# Side-chain replacements in a minibinder against a Papilio H/ACA ribonucleoprotein subunit

The binder covered a surface formed by helices, a neighbouring loop and the C-terminal tail of its target, the H/ACA ribonucleoprotein complex subunit 2-like protein from Papilio. All structures and effects on binding described here were computed, not measured.

Target sequence: MGKVKQEPVEGNEQADTSVKGEPQNYDDKIEHCSVIAKPMAPKKLSKKIYKLIKKSSSHKNYIRNGLKIVQKQLRLGEKGIVVFAGDISPIEIMCHLPAVCEEKDVPYCYTPSRKDIGSAMGTMRGCIMVLIKEHEEYKDLYDEVKSEIKYLGHPL

Starting binder sequence: GEYRKYFELESIRKYEDGGKTYFVILFKSRIDDRERMRRVAREVVEEIKREYPNAKILVRFYGDDPEINAYFRAQ

The two are predicted to dock like this:
């Protein structure tokens, strides 16, 4: 019995061990999101949001990153756009923040992947949430995103 | 009541932050009927406010149909 050494050739349907665990497209990323991650930005808006995050990251202090920092900024009345990652685990650590945003009239939404938020900021690790502040140099994109976020649901 | 055939309660969460009480309620809806959503949300808000009169409340409705996407807030 000794021969089991099968080179990858055999099992190499390439199965795509790209199953490296990373979802690749929007729909796959959505499947890793909590059901309570609402409202979720559609694919096109998500791309605009990542572009906005990238632009704001080049301006010191115009993007704030992380649970404690974003909570503090909201408590202090800071304005901006809040973006949450829909794949936060456990989401219970932050699922009250949408209600805080509503109280403070701060536009907010989820995007599917904390790794995509992190990549937009230029970091190697995922980023579970950010507060993006308005700046003259990206104001047009900021206003466009803000407007689209505010129409991500019908007020009752 | 009768609206349980159209709306399923997915979650109800209570939080304390900054000395304030927040509730976030999520319903999955089979229909896009804003009038019924509004009535359900008001009933939920009234029930919560009987015990927590100063709570900030967010009720959100979603469905398999992406056009079902609505919310009610009470401050």
């Amino acid at each position: 019995m000794g021969k089991v050494k099968q080179e990858p050739v055999e099992g190499n349907e390439q199965a795509d061990t790209s199953v490296k665990g990373e979802p690749q497209n929007y729909d796959d990323k959505i499947e890793h999101c909590s059901v309570i991650a609402k409202p979720m930005a559609p694919k096109k808006l998500s791309k605009k949001i990542y572009k906005l995050i990238k632009k704001s990251s080049s301006h010191k202090n115009y993007i704030r990153n992380g649970l404690k920092i974003v909570q503090k900024q909201l408590r202090l009345g800071e304005k901006g756009i809040v973006v949450f990652a829909g794949d936060i685990s456990p989401i219970e650590i932050m699922c009250h923040l949408p209600a805080v945003c509503e109280e403070k009239d701060v536009p907010y939404c989820y995007t599917p992947s904390r790794k995509d938020i992190g990549s937009a900021m230029g970091t190697m690790r995922g980023c579970i949430m950010v507060l993006i502040k308005e700046h003259e140099e990206y104001k047009d994109l900021y206003d466009e995103v803000k407007s689209e976020i505010k129409y991500l649901g019908h007020p009752l | 009541g009768e609206y349980r055939k159209y709306f399923e309660l997915e979650s109800i969460r209570k939080y304390e932050d900054g000395g304030k009480t927040y509730f976030v309620i999520l319903f999955k809806s089979r229909i896009d009927d804003r009038e019924r959503m509004r009535r359900v949300a008001r009933e939920v808000v009234e029930e919560i406010k009987r015990e927590y009169p100063n709570a900030k409340i967010l009720v959100r409705f979603y469905g398999d149909d992406p056009e079902i996407n609505a919310y009610f807030r009470a401050q």

In the starting model, the 75-residue binder laid four strands against the target's helical stretch from Glu92 to Lys104, its loop from Val35 to Pro39 and its tail from Leu152 to Leu156. Strand 4 paired with that tail through backbone hydrogen bonds, and the binder's first helix met the tail's end. Each design was made from, and compared with, the best one so far, called the template. All replacements were in the binder.

## 1. N69V+A70I

The predicted effect of N69V+A70I was negative, and the starting design remained the template. On binder strand 4, Asn69 had hydrogen-bonded to the backbone of target Leu152 and His154, while Ala70 lay against His154 and Leu156. The new design could not be placed reliably on the target, so its contacts were unknown. Losing the amide or crowding the tail with branched side chains may have disturbed the pairing.

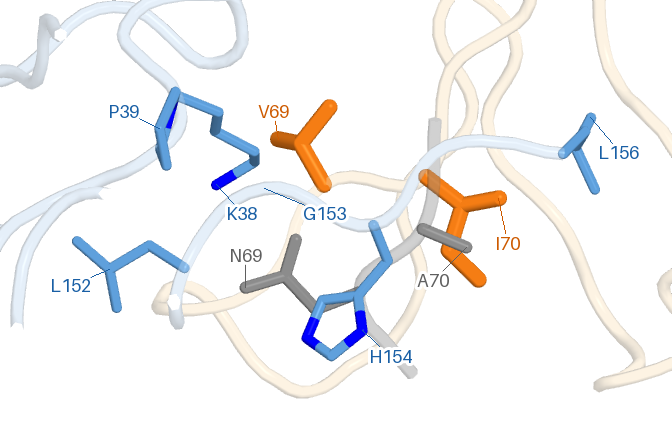
N69V+A70I near target Lys38, Pro39, Leu152, Gly153, His154 and Leu156, with old side chains in gray, new ones in orange and target residues in blue. In every panel, a dashed line is a polar contact in that particular model; the text goes by what most predictions agree on, which may be fewer bonds.

## 2. S11F

S11F gave a predicted gain and was carried forward. Ser11, on binder strand 1, had only grazed target Ile36, whereas phenylalanine rested against both Ile36 and Cys95. Covering these nonpolar side chains probably outweighed the contacts lost at the target's tail, including a hydrogen bond from binder Arg34 to His154.

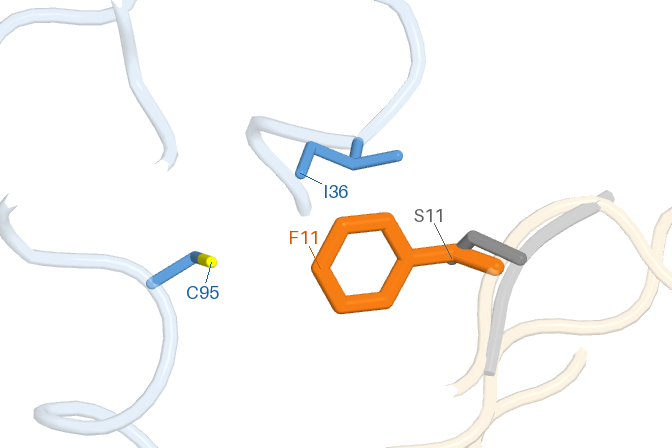
S11F beside target Ile36 and Cys95.

## 3. L26Y+R38W

L26Y+R38W was far superior by the score and became the template. On binder strand 2, Tyr26 kept leucine's contact with target Ile36 and added a hydrogen bond to its backbone. In the binder's first helix, Trp38 lay against target Leu156 as arginine had, but offered a broader nonpolar face. Binder Phe11 also reached target Glu92. Either replacement could have supplied the gain, since neither was made alone.

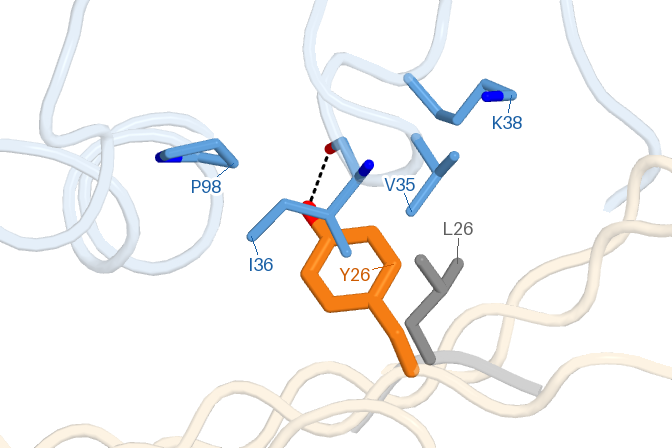
L26Y with target Val35, Ile36, Lys38 and Pro98.

## 4. Y62W+R73E

Y62W+R73E produced a large predicted loss and was discarded. Arg73, on binder strand 4, had formed salt bridges with target Glu102 and Asp105 and a hydrogen bond to the Glu102 backbone. Glutamate gave up these bonds and put a negative charge beside Glu102. On strand 3, Trp62 retained tyrosine's contacts with target Val35 and Lys38, so the charge reversal was the likelier cause, although it was not isolated.

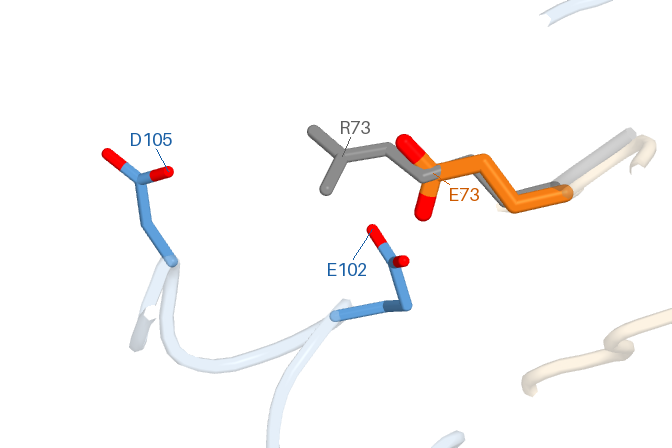
R73E beside target Glu102 and Asp105.

## 5. Y15S+Y26F+R60P

Y15S+Y26F+R60P made a much poorer predicted binder, and the template stood. Binder Ser15 still touched target His96, but Phe26, while contacting target Val35, Ile36 and Lys38, had no hydroxyl to bond to the Ile36 backbone. Binder Pro60 met target Ile36 instead of arginine's partners, Lys38 and Pro39. The binder shifted, and its first helix lost contacts with the target's tail. Proline lacks a backbone NH and may have distorted strand 3, but its share of the loss could not be separated.

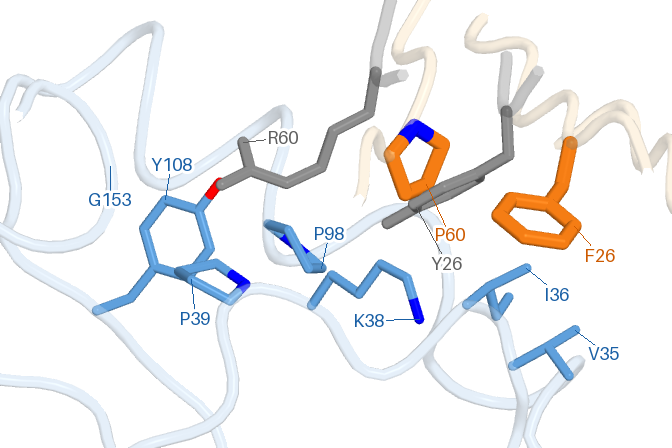
Y26F+R60P among target Val35, Ile36, Lys38, Pro39, Pro98, Tyr108 and Gly153.

## 6. Y22M

Y22M was expected to hurt binding greatly and was not kept. Tyr22, on binder strand 2, had covered target Ala99, Val100 and Glu103 and hydrogen-bonded to Glu103. Methionine retained only Ala99 and Val100, while binder Phe11 and Leu58 lost touch with target Glu92 and Pro98, respectively. This patch apparently suited a rigid ring with a polar tip better than a flexible nonpolar chain.

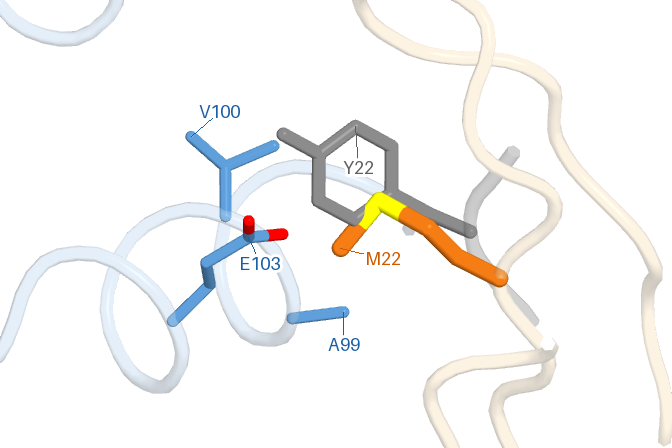
Y22M against target Ala99, Val100 and Glu103.

## 7. F11Y+Y62R

F11Y+Y62R was far inferior by the score, leaving the template unchanged. Binder Tyr11 stayed on target Ile36 and Cys95 but lost Glu92, and binder Arg62 kept target Val35 but lost Lys38. A hydroxyl in a largely nonpolar site and a positive charge near a lysine were both plausible penalties, and this design did not distinguish them.

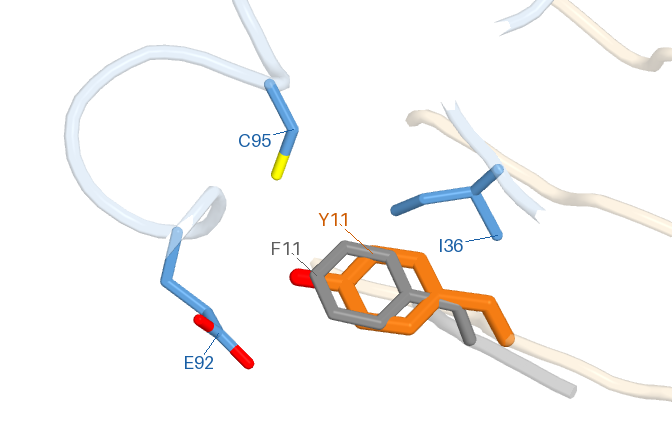
F11Y with target Ile36, Glu92 and Cys95.

## 8. Y62M

The predicted effect of Y62M was neutral, and tyrosine was retained. Methionine on binder strand 3 kept the contact with target Val35 and exchanged Lys38 for Ile36. Nonpolar packing against this loop thus seemed sufficient, with or without an aromatic ring.

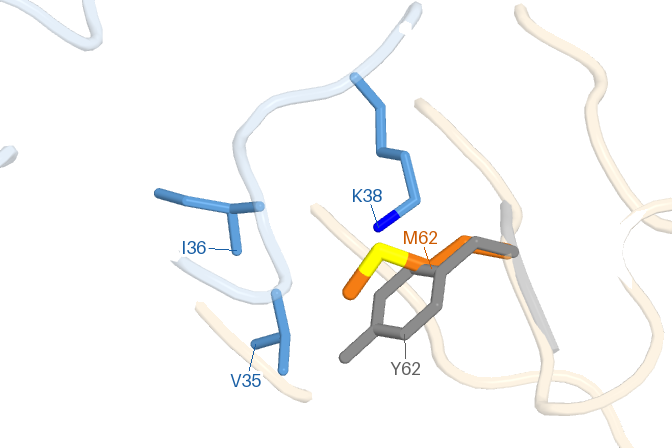
Y62M near target Val35, Ile36 and Lys38.

## 9. D65P+N69L

A predicted loss followed D65P+N69L, and neither replacement was kept. Binder position 65, in a loop, made no lasting target contact in either form. Leu69 leaned on target Lys38 and lacked asparagine's hydrogen bonds to Leu152 and His154. Binder Arg34 and Arg60 also lost packing against target His154 and Pro39, respectively. Together with design 1, this suggested that Asn69 helped align strand 4 with the tail, although both designs carried a second replacement.

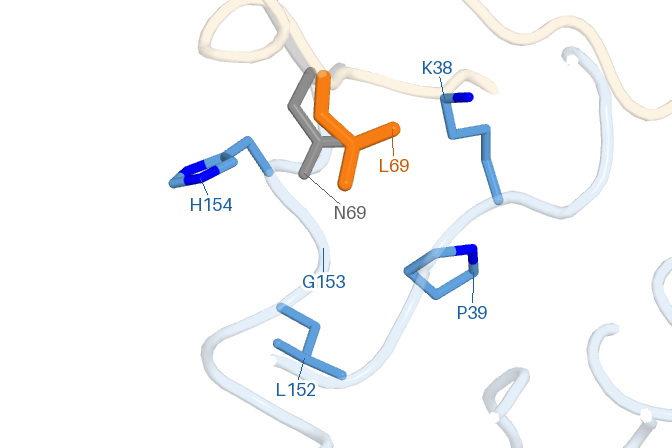
N69L with target Lys38, Pro39, Leu152, Gly153 and His154.

## 10. Y15G+G18D+F72Y

Y15G+G18D+F72Y yielded a better predicted binder, which became the template. On binder strand 1, Gly15 gave up most of tyrosine's contact with target His96, while nearby Asp17 gained a hydrogen bond to His96 and contact with Val100. Binder Asp18, in a loop, settled against the oppositely charged target Arg75, and Tyr72 kept the strand 4 contact with target Leu156. Binder Phe11 and Tyr62 lost target Glu92 and Val35, respectively. Removing the ring at position 15 may have let Asp17 approach, but no single replacement could be credited.

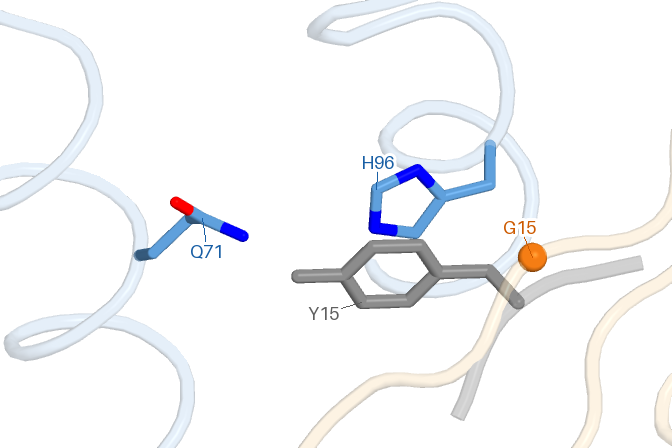
Y15G beside target Gln71 and His96.

## 11. R13M+Q75K

R13M+Q75K was inferior by the score and was set aside. On binder strand 1, Met13 lost arginine's salt bridge with target Glu92 but kept Cys95 and added Ile36. At the binder's C-terminus, Gln75 had touched target Glu103, whereas lysine found no stable partner. Either loss may have outweighed the return of binder Tyr26's hydrogen bond to the Ile36 backbone, which had lapsed in the template.

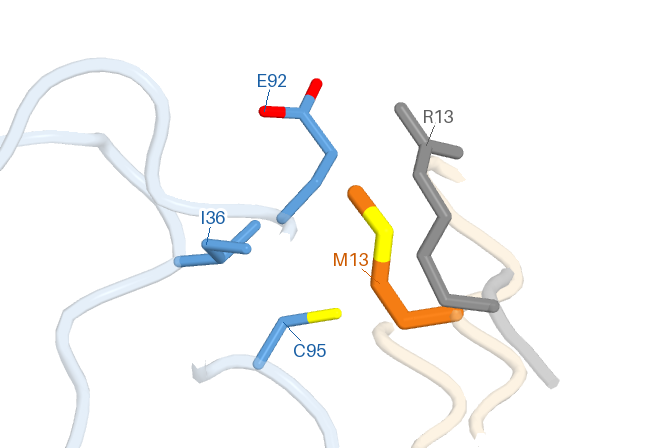
R13M with target Ile36, Glu92 and Cys95.

## 12. G1S

G1S left predicted binding essentially unchanged and was not adopted. Neither glycine nor serine at the binder's N-terminus made a persistent target contact, consistent with a position outside the interface.

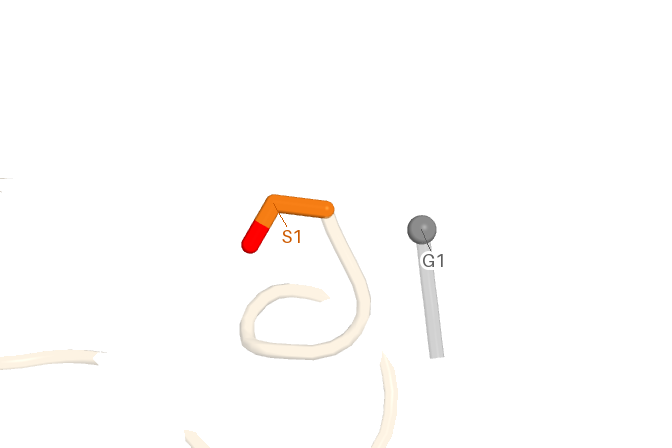
G1S, with no target residue close enough to be drawn.

## 13. E8R+R13G

E8R+R13G was expected to help binding, and both strand 1 replacements entered the template. Position 8 had no lasting target contact before or after. Gly13 lost the salt bridge to target Glu92 and scarcely reached Cys95, but binder Phe11 now met Glu92 and binder Val24 met Cys95. Binder Asp17 lost its hydrogen bonds to target Gln71 and His96. Closer packing of the sheet was one possible cause of the gain, and a longer-range charge effect of Arg8 another. The salt bridge was dispensable in this setting.

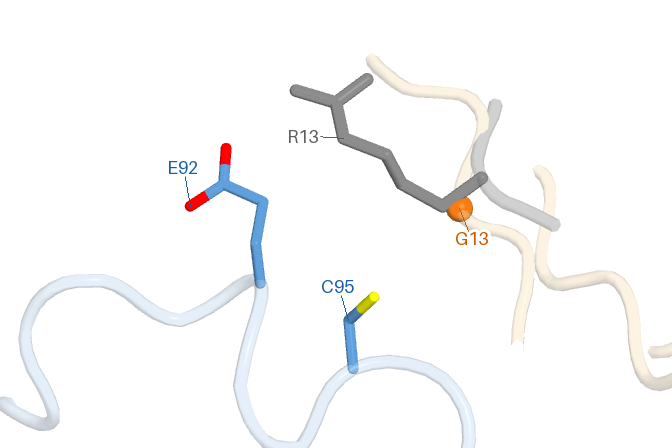
R13G beside target Glu92 and Cys95.

## 14. K14R

With K14R, the design was about level by the score, so lysine stayed. Both residues, on binder strand 1, only brushed target Cys95 and His96, and the positive charge was conserved.

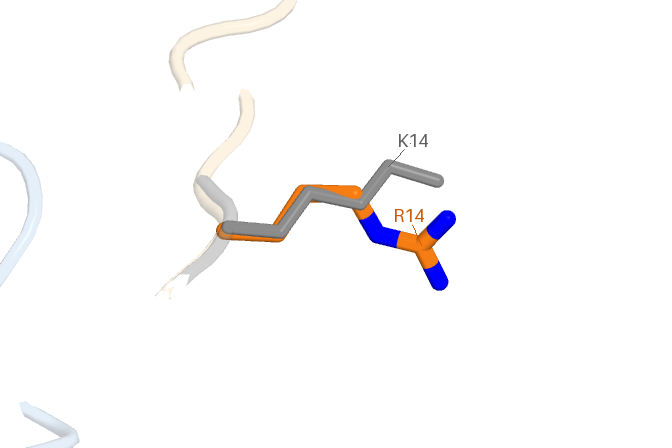
K14R, with no target residue near enough to be shown.

## 15. D18G

D18G brought neither a predicted gain nor a loss, and the template kept aspartate. Restoring glycine to this binder loop removed most of its contact with target Arg75. That contact apparently mattered little here, hinting that the gain in design 10 owed more to the other replacements.

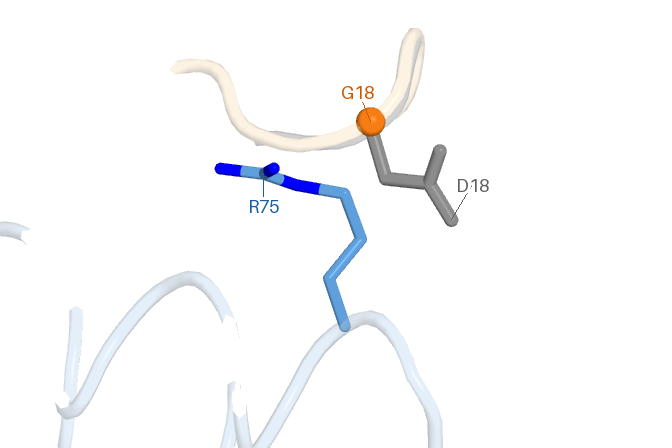
D18G near target Arg75.

## 16. V24W+Y26V

V24W+Y26V had a strongly negative predicted effect and was dropped. On binder strand 2, Trp24 met target Pro98 instead of Cys95, while Val26 still touched target Ile36 with a much smaller side chain. Binder Asp17 regained contacts with target Gln71, His96 and Val100, which did not compensate. Excess bulk at position 24, thinner coverage of Ile36, or both may have spoiled the fit.

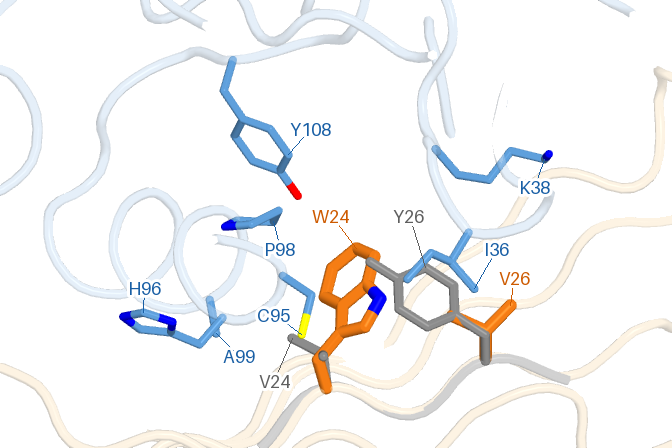
V24W+Y26V among target Ile36, Lys38, Cys95, His96, Pro98, Ala99 and Tyr108.

## 17. R34T+L58N+A70S

R34T+L58N+A70S led to a large predicted loss and was not carried forward. In the binder's first helix, Thr34 kept target Leu156 but lost arginine's packing and hydrogen bond with His154. On strand 3, Leu58 had covered target Pro98, Ala99 and Glu102; asparagine kept Ala99 and hydrogen-bonded to Glu102 but left Pro98. Binder Ser70 still touched target Leu156. Shorter reach and added polarity at nonpolar contacts were likely costs, though their separate weights were unknown.

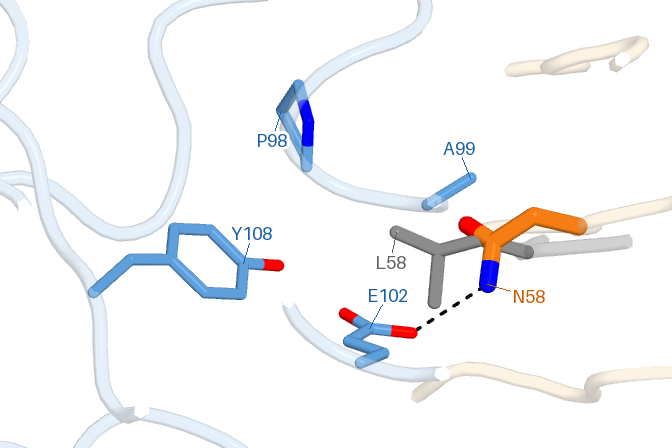
L58N with target Pro98, Ala99, Glu102 and Tyr108.

## The final design and what the predictions favored

Design 13 was the best overall. It carried E8R+S11F+R13G+Y15G+G18D+L26Y+R38W+F72Y, was a far better predicted binder than the starting design, and had a confidently modelled interface.

Final binder sequence: GEYRKYFRLEFIGKGEDDGKTYFVIYFKSRIDDRERMWRVAREVVEEIKREYPNAKILVRFYGDDPEINAYYRAQ

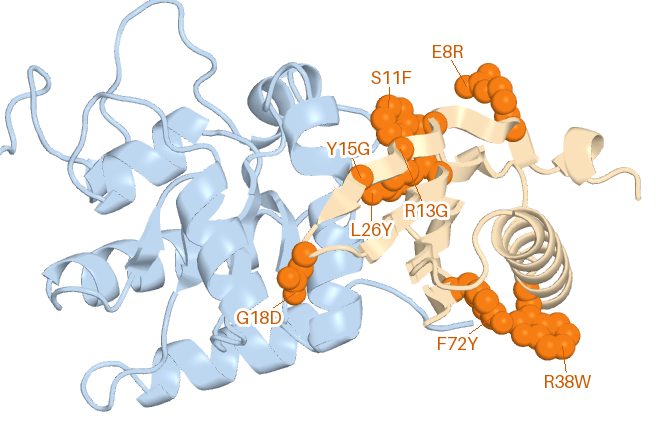
The whole final complex, with the target in pale blue, the binder in pale orange and side chains that differ from the start as orange spheres.

The predictions favored aromatic cover for the target's nonpolar patches: binder Phe11 over Ile36 and Cys95, and binder Tyr22 over Ala99 and Val100 with a hydrogen bond to Glu103. Single replacements supported both. Binder Tyr26 on target Ile36 and Trp38 on target Leu156 were favored as a pair, although the final model lacked the Tyr26 hydrogen bond.

Combined replacements pointed, less directly, to aliphatic side chains at binder positions 24 and 58, and to Arg73 facing the target's acidic Glu102 and Asp105. They also supported keeping binder Asn69, Ala70 and Arg34 along the target's tail, where binder Tyr71 continued the backbone pairing. Glycine at binder positions 13 and 15 accompanied gains, position 62 accepted methionine as well as tyrosine, and positions 1, 14 and 18 were indifferent to the single replacements tried.

The predictions disfavored methionine at binder position 22, along with designs that put an acid opposite target Glu102, introduced proline into strand 3, moved bulk from position 26 to 24, added polarity at positions 11 or 58, or gave up hydrogen bonds to the target's tail from position 69.